Scientist: The target is a DUF4394 domain-containing protein from Alphaproteobacteria: MPAQDPFQLYQRGASAPAADAFSITPNDGTDLATAARAIYVGGGGDLAVVTLGGTSITFVSVAAGSVLPCSVARVLATNTTATDIVGLV

The starting antibody Fv, with heavy (HC) and light (LC) chains each numbered sequentially, is: VH: EVQLVESGGGLVQPGGSLRLSCVASGFTLEIHAMNWVRQAPGKGLEWLSYILGSGSYIYYADSVKGRFTISRDNAKNSMYLQMNSLRAEDTAVYYCVRNRTITLRRSGEVEYHSWGQGTLVTVSS VL: DIVMTQSPLSLPVTPGEPASISCRSSQSLELFGFQLLDWYLQKPGQSPQLLIYLASNRASGVPDRFSGSGSGTDFTLKISRVEAEDVGVYYCMQSASPLTFGQGTRLEIK

Predicted structure:
Amino acid sequence: MPAQDPFQLYQRGASAPAADAFSITPNDGTDLATAARAIYVGGGGDLAVVTLGGTSITFVSVAAGSVLPCSVARVLATNTTATDIVGLV
Amino acid sequence: EVQLVESGGGLVQPGGSLRLSCVASGFTLEIHAMNWVRQAPGKGLEWLSYILGSGSYIYYADSVKGRFTISRDNAKNSMYLQMNSLRAEDTAVYYCVRNRTITLRRSGEVEYHSWGQGTLVTVSS
Amino acid sequence: DIVMTQSPLSLPVTPGEPASISCRSSQSLELFGFQLLDWYLQKPGQSPQLLIYLASNRASGVPDRFSGSGSGTDFTLKISRVEAEDVGVYYCMQSASPLTFGQGTRLEIK
């Protein structure tokens, strides 16, 4: 039997532990299918995103292993040199 | 140079329809969030709609929800506002607006929000 | 929606005197130390023009008598000495979510 998340009936706040994660391939033409509430960067570098509010932000020289607590709708290929990018939900 | 040019405004009767266009130059519209904003004569600024991507994130103000549809054609570097069931209250100058960009490096490079010059829509009998 | 509330809505000022306009948001506008709040001036018969971006930075060409301050949910625009050319309607705008605007503050010479 697969494990069930005992919190599946509750809304998840921004500070709650991540319920799931998905790999992100930066793409200038495609939004994330599910907005991430945080981004993990496994390979350091620059990270260009568009927030849910519509602000485009380029984080410069993000350290490997960083988690950025930001509501992200798109990770851009343009200006992104970071690798192993993971969206947290 | 970043430029946004609105067009398609004009006089229309109540209940009618009109399609506004916003043509972008100097940047790739596809990678930015875009908005429609209006200002009725003698009134304040009112945000109407937001689009990011090809349709995954679209939002509308309650005043236009169900009547207006935002869209974009990235091949033409253009954004549109389809306005249906127009009312006298929809009389306004309509602006397209591109959201700002911030680069988190040294002192933080910032490009401002970019605005078109507007196109007038008049809804009257 | 983030609601933006400006006060006062009408601001008669004697030339040479200071002026202050308040803008309050229903939610914090902070993103990584930036305050996503801008001020616009719409002079009579003109389109809105940017005065202050990110709460405290003057846009190009804006006189230094204009200054912005504030953080989180409370923001202020100050004019140290009002001049006749400053007449118009001042709007605050947030961009932490889809854009919303304050109601506007009409500054007039009395």
């Amino acid at each position: 039997m697969p494990a069930q998340d005992p919190f599946q009936l509750y809304q998840r706040g921004a500070s709650a532990p991540a319920a799931d994660a998905f790999s992100i391939t930066p793409n200038d033409g495609t939004d994330l299918a599910t907005a991430a509430r945080a981004i993990y960067v496994g390979g350091g570098g620059d990270l260009a995103v568009v927030t849910l509010g519509g602000t485009s932000i380029t984080f410069v020289s993000v350290a490997a292993g960083s988690v950025l607590p930001c509501s992200v709708a798109r990770v851009l290929a343009t200006n992104t040199t970071a690798t192993d990018i993971v969206g947290l939900v | 140079e970043v430029q946004l040019v609105e067009s398609g405004g004009g006089l229309v009767q109540p209940g009618g329809s009109l399609r506004l266009s916003c043509v972008a130059s100097g940047f790739t519209l596809e990678i930015h969030a875009m908005n429609w904003v209006r200002q009725a004569p003698g009134k304040g600024l009112e945000w109407l709609s937001y689009i990011l991507g090809s349709g995954s994130y679209i939002y509308y103000a309650d005043s236009v929800k169900g009547r207006f549809t935002i869209s974009r054609d990235n091949a033409k570097n253009s954004m549109y506002l389809q306005m249906n069931s127009l009312r006298a209250e929809d009389t306004a100058v309509y602006y397209c607006v591109r959201n700002r960009t911030i680069t988190l490096r040294r002192s933080g490079e910032v490009e401002y929000h970019s605005w078109g010059q507007g196109t007038l829509v008049t809804v009257s009998s | 929606d983030i609601v933006m509330t400006q006060s006062p809505l009408s601001l008669p000022v004697t030339p040479g005197e200071p002026a202050s306009i308040s803008c309050r948001s229903s939610q914090s506008l902070e993103l990584f130390g930036f305050q996503l709040l801008d001020w616009y001036l719409q002079k009579p018969g003109q389109s809105p023009q940017l005065l202050i971006y990110l709460a405290s930075n003057r846009a190009s060409g804006v006189p230094d008598r204009f200054s912005g301050s504030g953080s989180g949910t409370d923001f202020t625009l100050k004019i140290s000495r009002v001049e006749a050319e400053d007449v118009g309607v001042y709007y605050c705008m947030q961009s932490a979510s889809p854009l919303t605007f304050g109601q506007g503050t009409r500054l007039e010479i009395k």

Colleague: All structures here, and all gains, losses and ties, are computed rather than measured.

Scientist: What happens with HC Y57W, HC I102V and LC S97N?

Colleague: Predicted binding is weaker. In CDR-H2, Y57 hydrogen-bonds to the backbone of target L32 and A35, while I102 in CDR-H3 pairs with the target strand at S56 and T58. LC S97 only grazes the target. The variant cannot be placed reliably, so the cause is unclear.

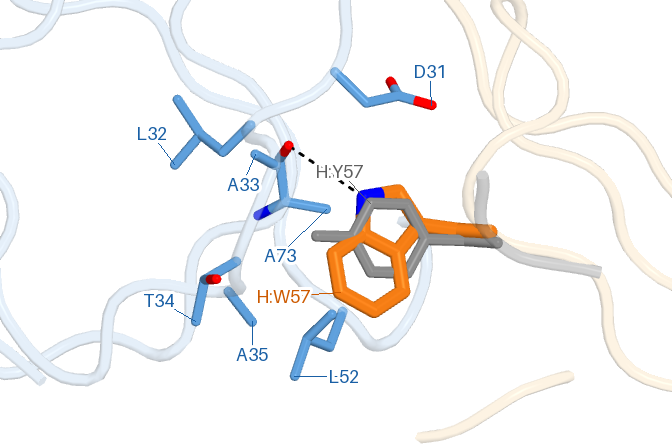
HC Y57W near target D31, A35 and L52, with old side chains gray, new ones orange and target residues blue. Dashes in these pictures mark polar contacts in a single prediction; only those that persist from model to model count as bonds in the text.

Scientist: And HC G53N, Y57I and Y59H?

Colleague: This design comes out behind in the prediction, with its placement uncertain. G53's backbone bonds to target D31, where a side chain may crowd it, and isoleucine removes the neighboring aromatic ring. Y59 is peripheral.

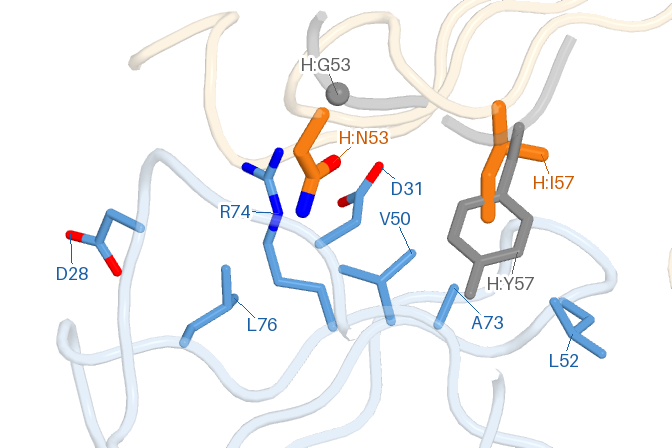
HC Y57I and G53N near target D31, L52 and R74.

Scientist: What about HC L52F with N99S?

Colleague: It is expected to be a weaker binder. HC L52 rests against target D31 and V50, and N99 against G54. Phenylalanine may be too bulky, but no dependable structure shows this.

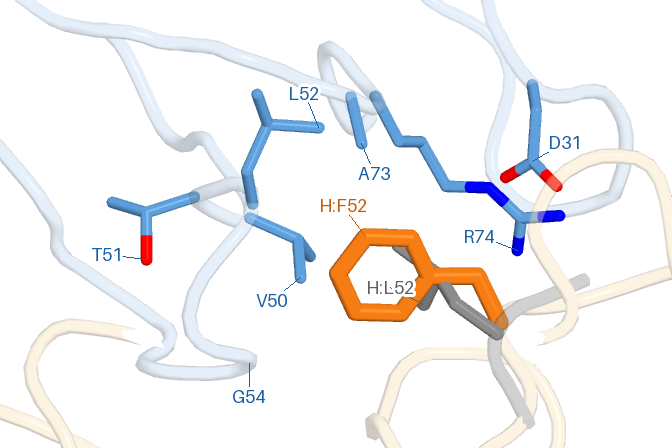
HC L52F near target D31, V50 and A73.

Scientist: HC I31R and L52N?

Colleague: Predicted binding weakens, again without a trustworthy arrangement. I31 in CDR-H1 meets target D28 and L76. Both substitutions make hydrophobic contact residues polar, which may be the cost.

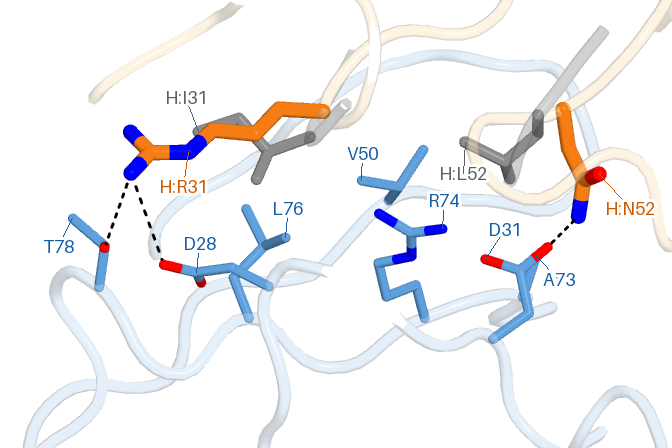
HC I31R and L52N near target D28, V50 and L76.

Scientist: How do HC R100A and T101M fare?

Colleague: The prediction is about level. Both CDR-H3 positions keep their contacts with target S56. Position 100 bonds backbone to backbone, which alanine can also do.

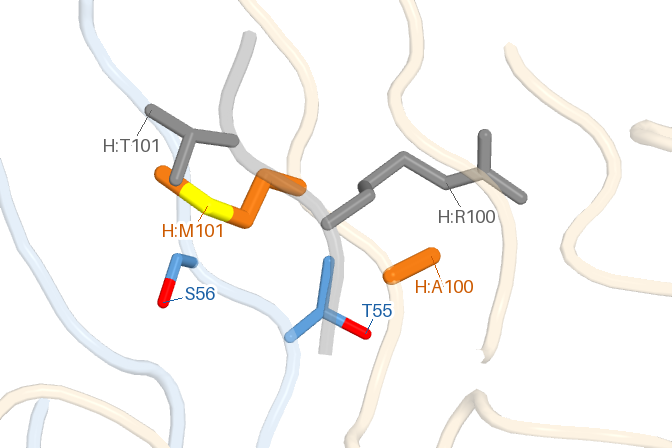
HC R100A and T101M beside target T55 and S56.

Scientist: And HC E30I alone?

Colleague: Predicted binding is essentially unchanged. Isoleucine still touches target G29 and keeps the backbone bond to R74, so glutamate's charge seems dispensable.

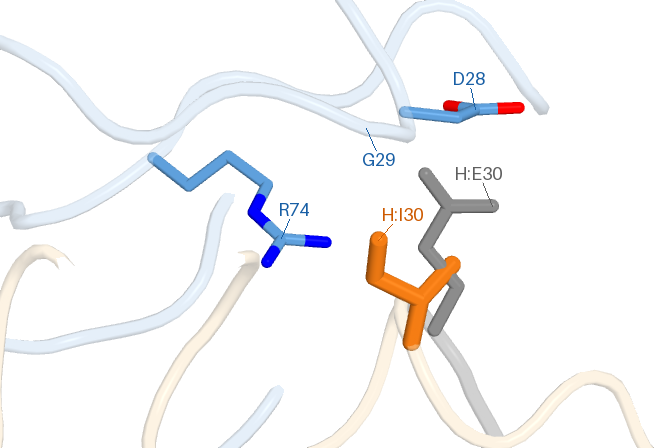
HC E30I near target D28, G29 and R74.

Scientist: What about HC Y57F with I102L?

Colleague: The pair falls behind in the prediction. Phenylalanine lacks tyrosine's hydrogen-bonding hydroxyl, and leucine lacks the beta-branching that suits a strand beside target T55. With no reliable complex, neither can be singled out.

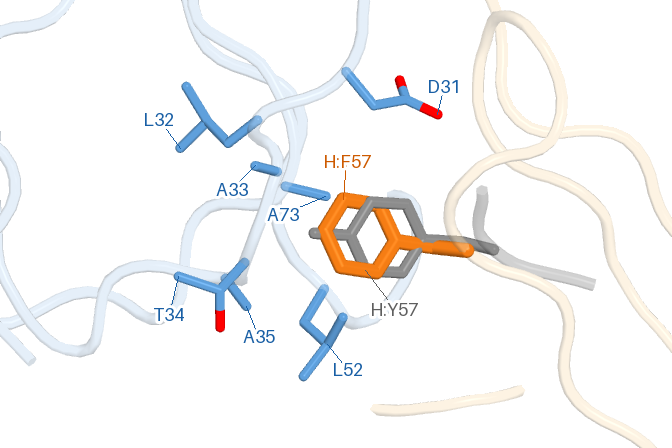
HC Y57F near target L32, A35 and L52.

Scientist: HC I31L, R100Q and T101S?

Colleague: This design comes out ahead in the prediction and becomes the template. L31 keeps target D28 but loses L76, Q100 retains the backbone bond to S56, and S101 only brushes S56. These lighter contacts don't explain the gain.

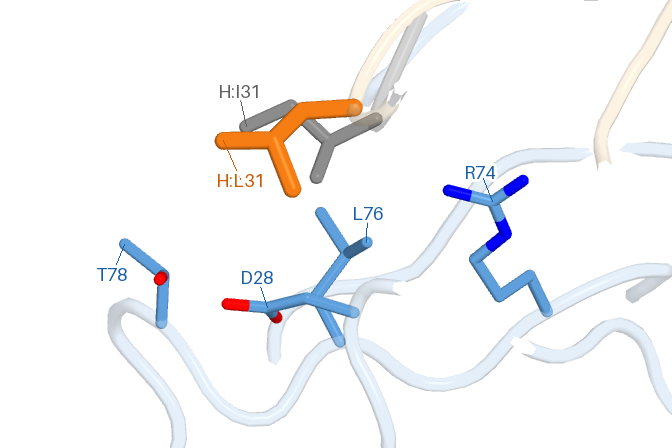
HC I31L near target D28, R74 and L76.

Scientist: What do HC E30N, HC L31S and LC F32K do?

Colleague: Predicted binding is weaker, and the arrangement is uncertain. The HC substitutions shorten side chains near target G29 and D28. In CDR-L1, F32 covers target F59, P69 and C70, a hydrophobic patch that probably suits lysine poorly.

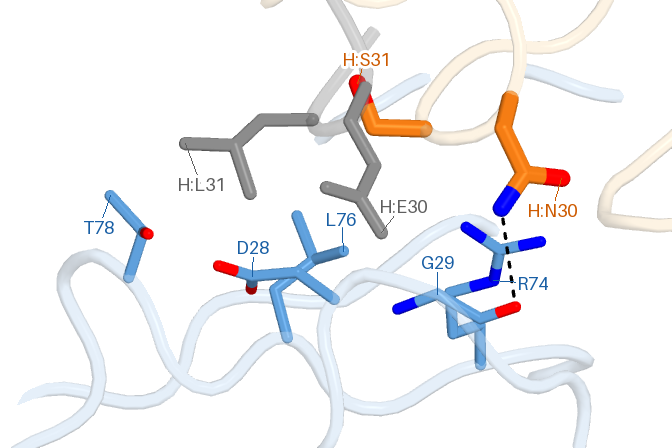
HC L31S and E30N near target D28, G29 and R74.

Scientist: And HC G108Y?

Colleague: It is expected to be a stronger binder and is carried forward. Neither residue touches the target consistently, but HC L104 gains a backbone bond to target V60, and HC S56 one to D31. Replacing flexible glycine may steady CDR-H3.

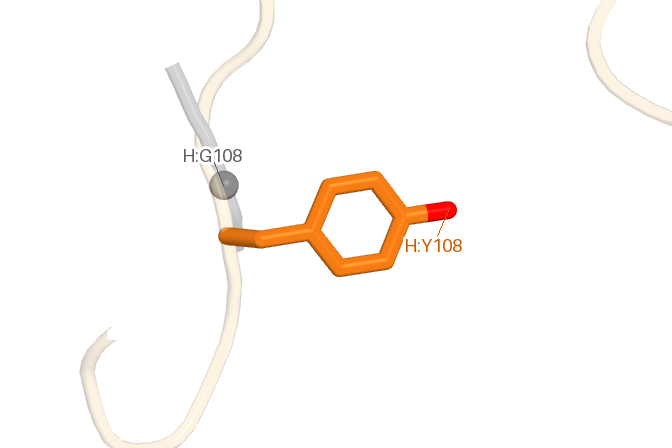
HC G108Y, with no target residue close enough to draw.

Scientist: How about HC Y57F with LC A96Y?

Colleague: Predicted binding is stronger, so both join the template. F57 gives up the hydrogen bonds to target L32 and A35 but lies against D31, T34, A35, L52 and A73. Y96 in CDR-L3, like alanine, only skims target G53. The hydroxyl seems unnecessary, though either substitution could supply the gain.

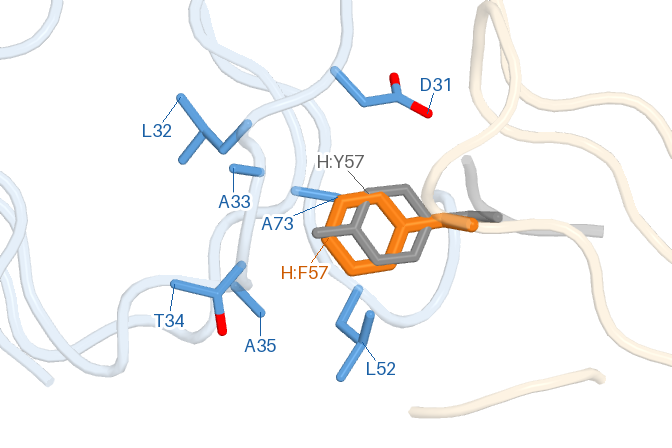
HC Y57F among target D31, T34, A35, L52 and A73.

Scientist: HC F57Y, LC Q35N and LC S97F?

Colleague: This design is far behind in the prediction. Y57 restores its hydrogen bonds but loses target T34, F97 reaches target L52 and G53, and LC position 35 stays out of contact. HC L31 loses a backbone bond to R74, but the contacts hardly explain so large a drop.

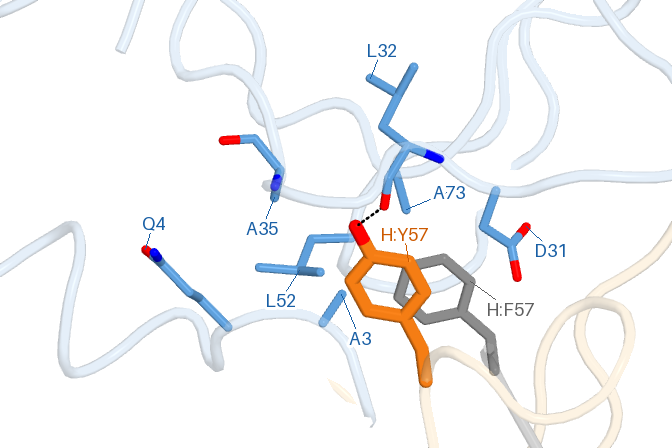
HC F57Y near target L32, A35 and L52.

Scientist: What about HC L104I and R105S?

Colleague: The pair is expected to bind more strongly and enters the template. I104 keeps its contact with target F59 and backbone bonds to T58 and V60, and adds I57. S105 still touches V60, while HC Y50 regains contact with G53 and G54. Beta-branched isoleucine may suit this strand pairing, though its contribution isn't isolated.

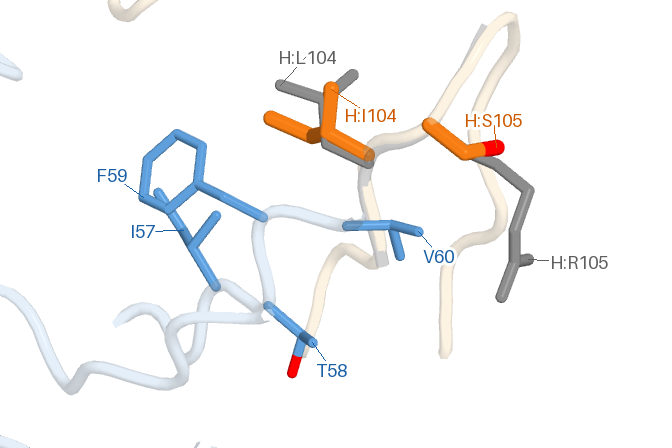
HC L104I and R105S along target I57 to V60.

Scientist: And HC G55D with N99G?

Colleague: The prediction shows little change. D55 brings a negative charge near target D31, and both G99 and HC Y50 lose contact with G54, wholly or largely. New contacts, including HC S54's backbone bond to D31, may compensate.

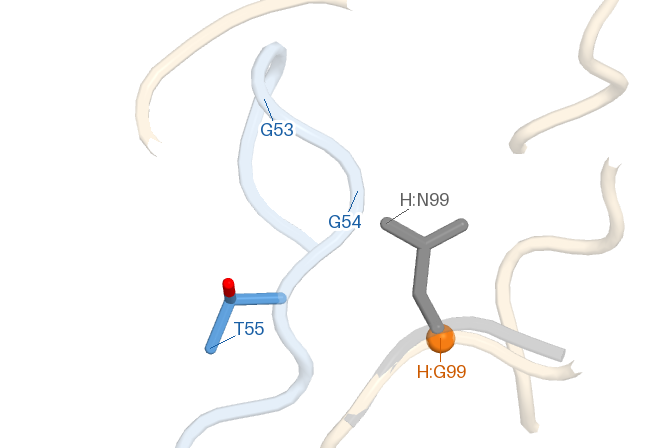
HC N99G beside target G53, G54 and T55.

Scientist: HC F57V, HC N99Y and LC L31I?

Colleague: Predicted binding is far weaker, with no reliable placement. Valine may underfill the site by target A35, L52 and A73, and tyrosine may crowd G54. LC L31 makes only glancing contacts.

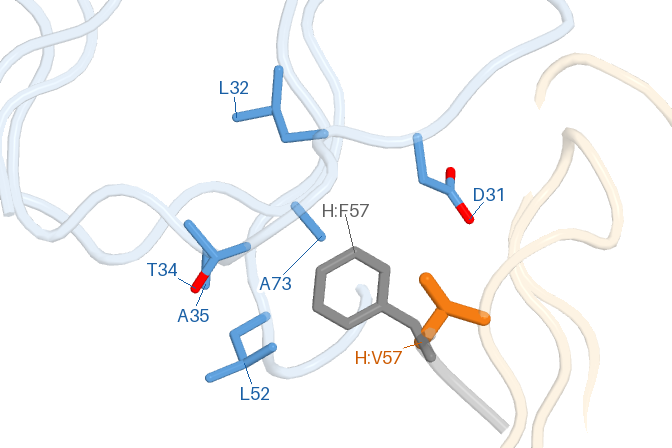
HC F57V overlaid on the template's pose, near target A35, L52 and A73.

Scientist: How do HC N99G and S105R compare?

Colleague: They come out behind in the prediction. Contact with target G54 fades again at HC 99 and Y50, while R105 touches V60 as serine does. N99G appears in a neutral design too, so arginine is a suspect, though the accompanying substitutions differ.

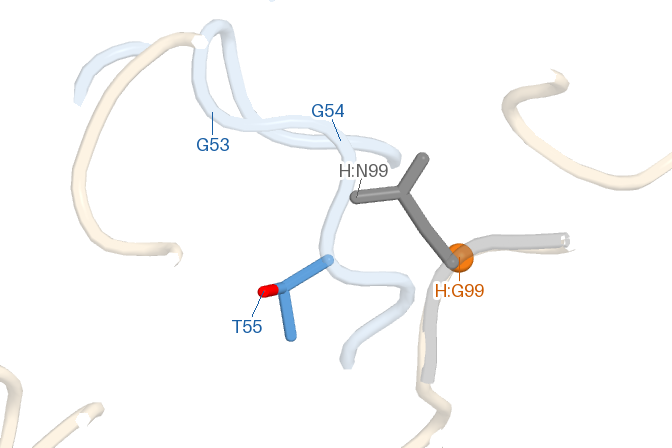
HC N99G near target G53, G54 and T55.

Scientist: And HC F57Y with Y59I?

Colleague: This is expected to be a far weaker binder. Y57 keeps only target L52, I59 loses tyrosine's light touch on that residue, and HC L52 loses D31 and R74. Since Y57 sits well in other designs, it may need support from HC Y59.

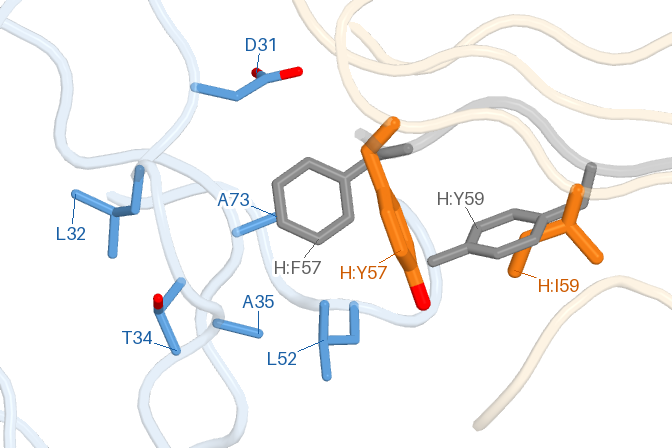
HC F57Y and Y59I near target D31, A35 and L52.

Scientist: Which design is best overall?

Colleague: The one carrying HC I31L, Y57F, R100Q, T101S, L104I, R105S and G108Y, plus LC A96Y. Its predicted binding is far stronger than the start's, with a confidently modelled interface: VH: EVQLVESGGGLVQPGGSLRLSCVASGFTLELHAMNWVRQAPGKGLEWLSYILGSGSFIYYADSVKGRFTISRDNAKNSMYLQMNSLRAEDTAVYYCVRNQSITISRSYEVEYHSWGQGTLVTVSS VL: DIVMTQSPLSLPVTPGEPASISCRSSQSLELFGFQLLDWYLQKPGQSPQLLIYLASNRASGVPDRFSGSGSGTDFTLKISRVEAEDVGVYYCMQSYSPLTFGQGTRLEIK

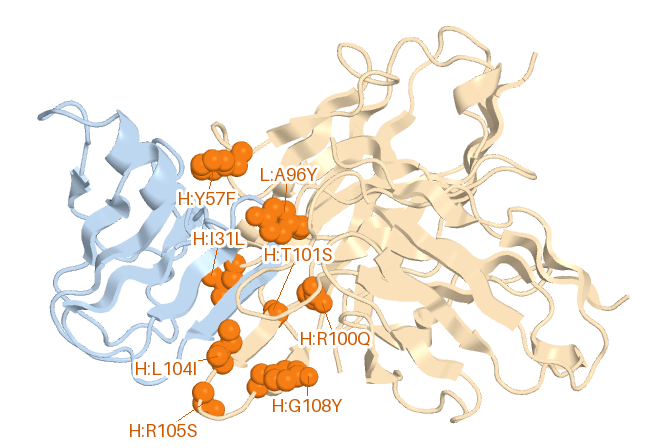
The final complex, with the target pale blue, the binder pale orange and changed side chains as orange spheres.

Scientist: So what does this target want from a binder?

Colleague: The predictions favor a CDR-H3 that pairs its backbone with target S56, T58 and V60, with isoleucines at HC 102 and 104, serine at 105 and tyrosine over glycine at 108. HC 30, 100 and 101 tolerate varied side chains.

Around target D31, they favor leucine at HC 52, glycine at 53 and phenylalanine at 57, with Y59 retained. HC Y50 and N99 meet target G54, HC L31 meets D28, and aromatic LC F32 covers the F59 patch.

They disfavor designs that make these hydrophobic contacts polar, put aliphatic residues at HC 57, or add bulk at HC 52, 53 or 99. Most of that evidence comes from combined substitutions, so individual preferences remain inferences.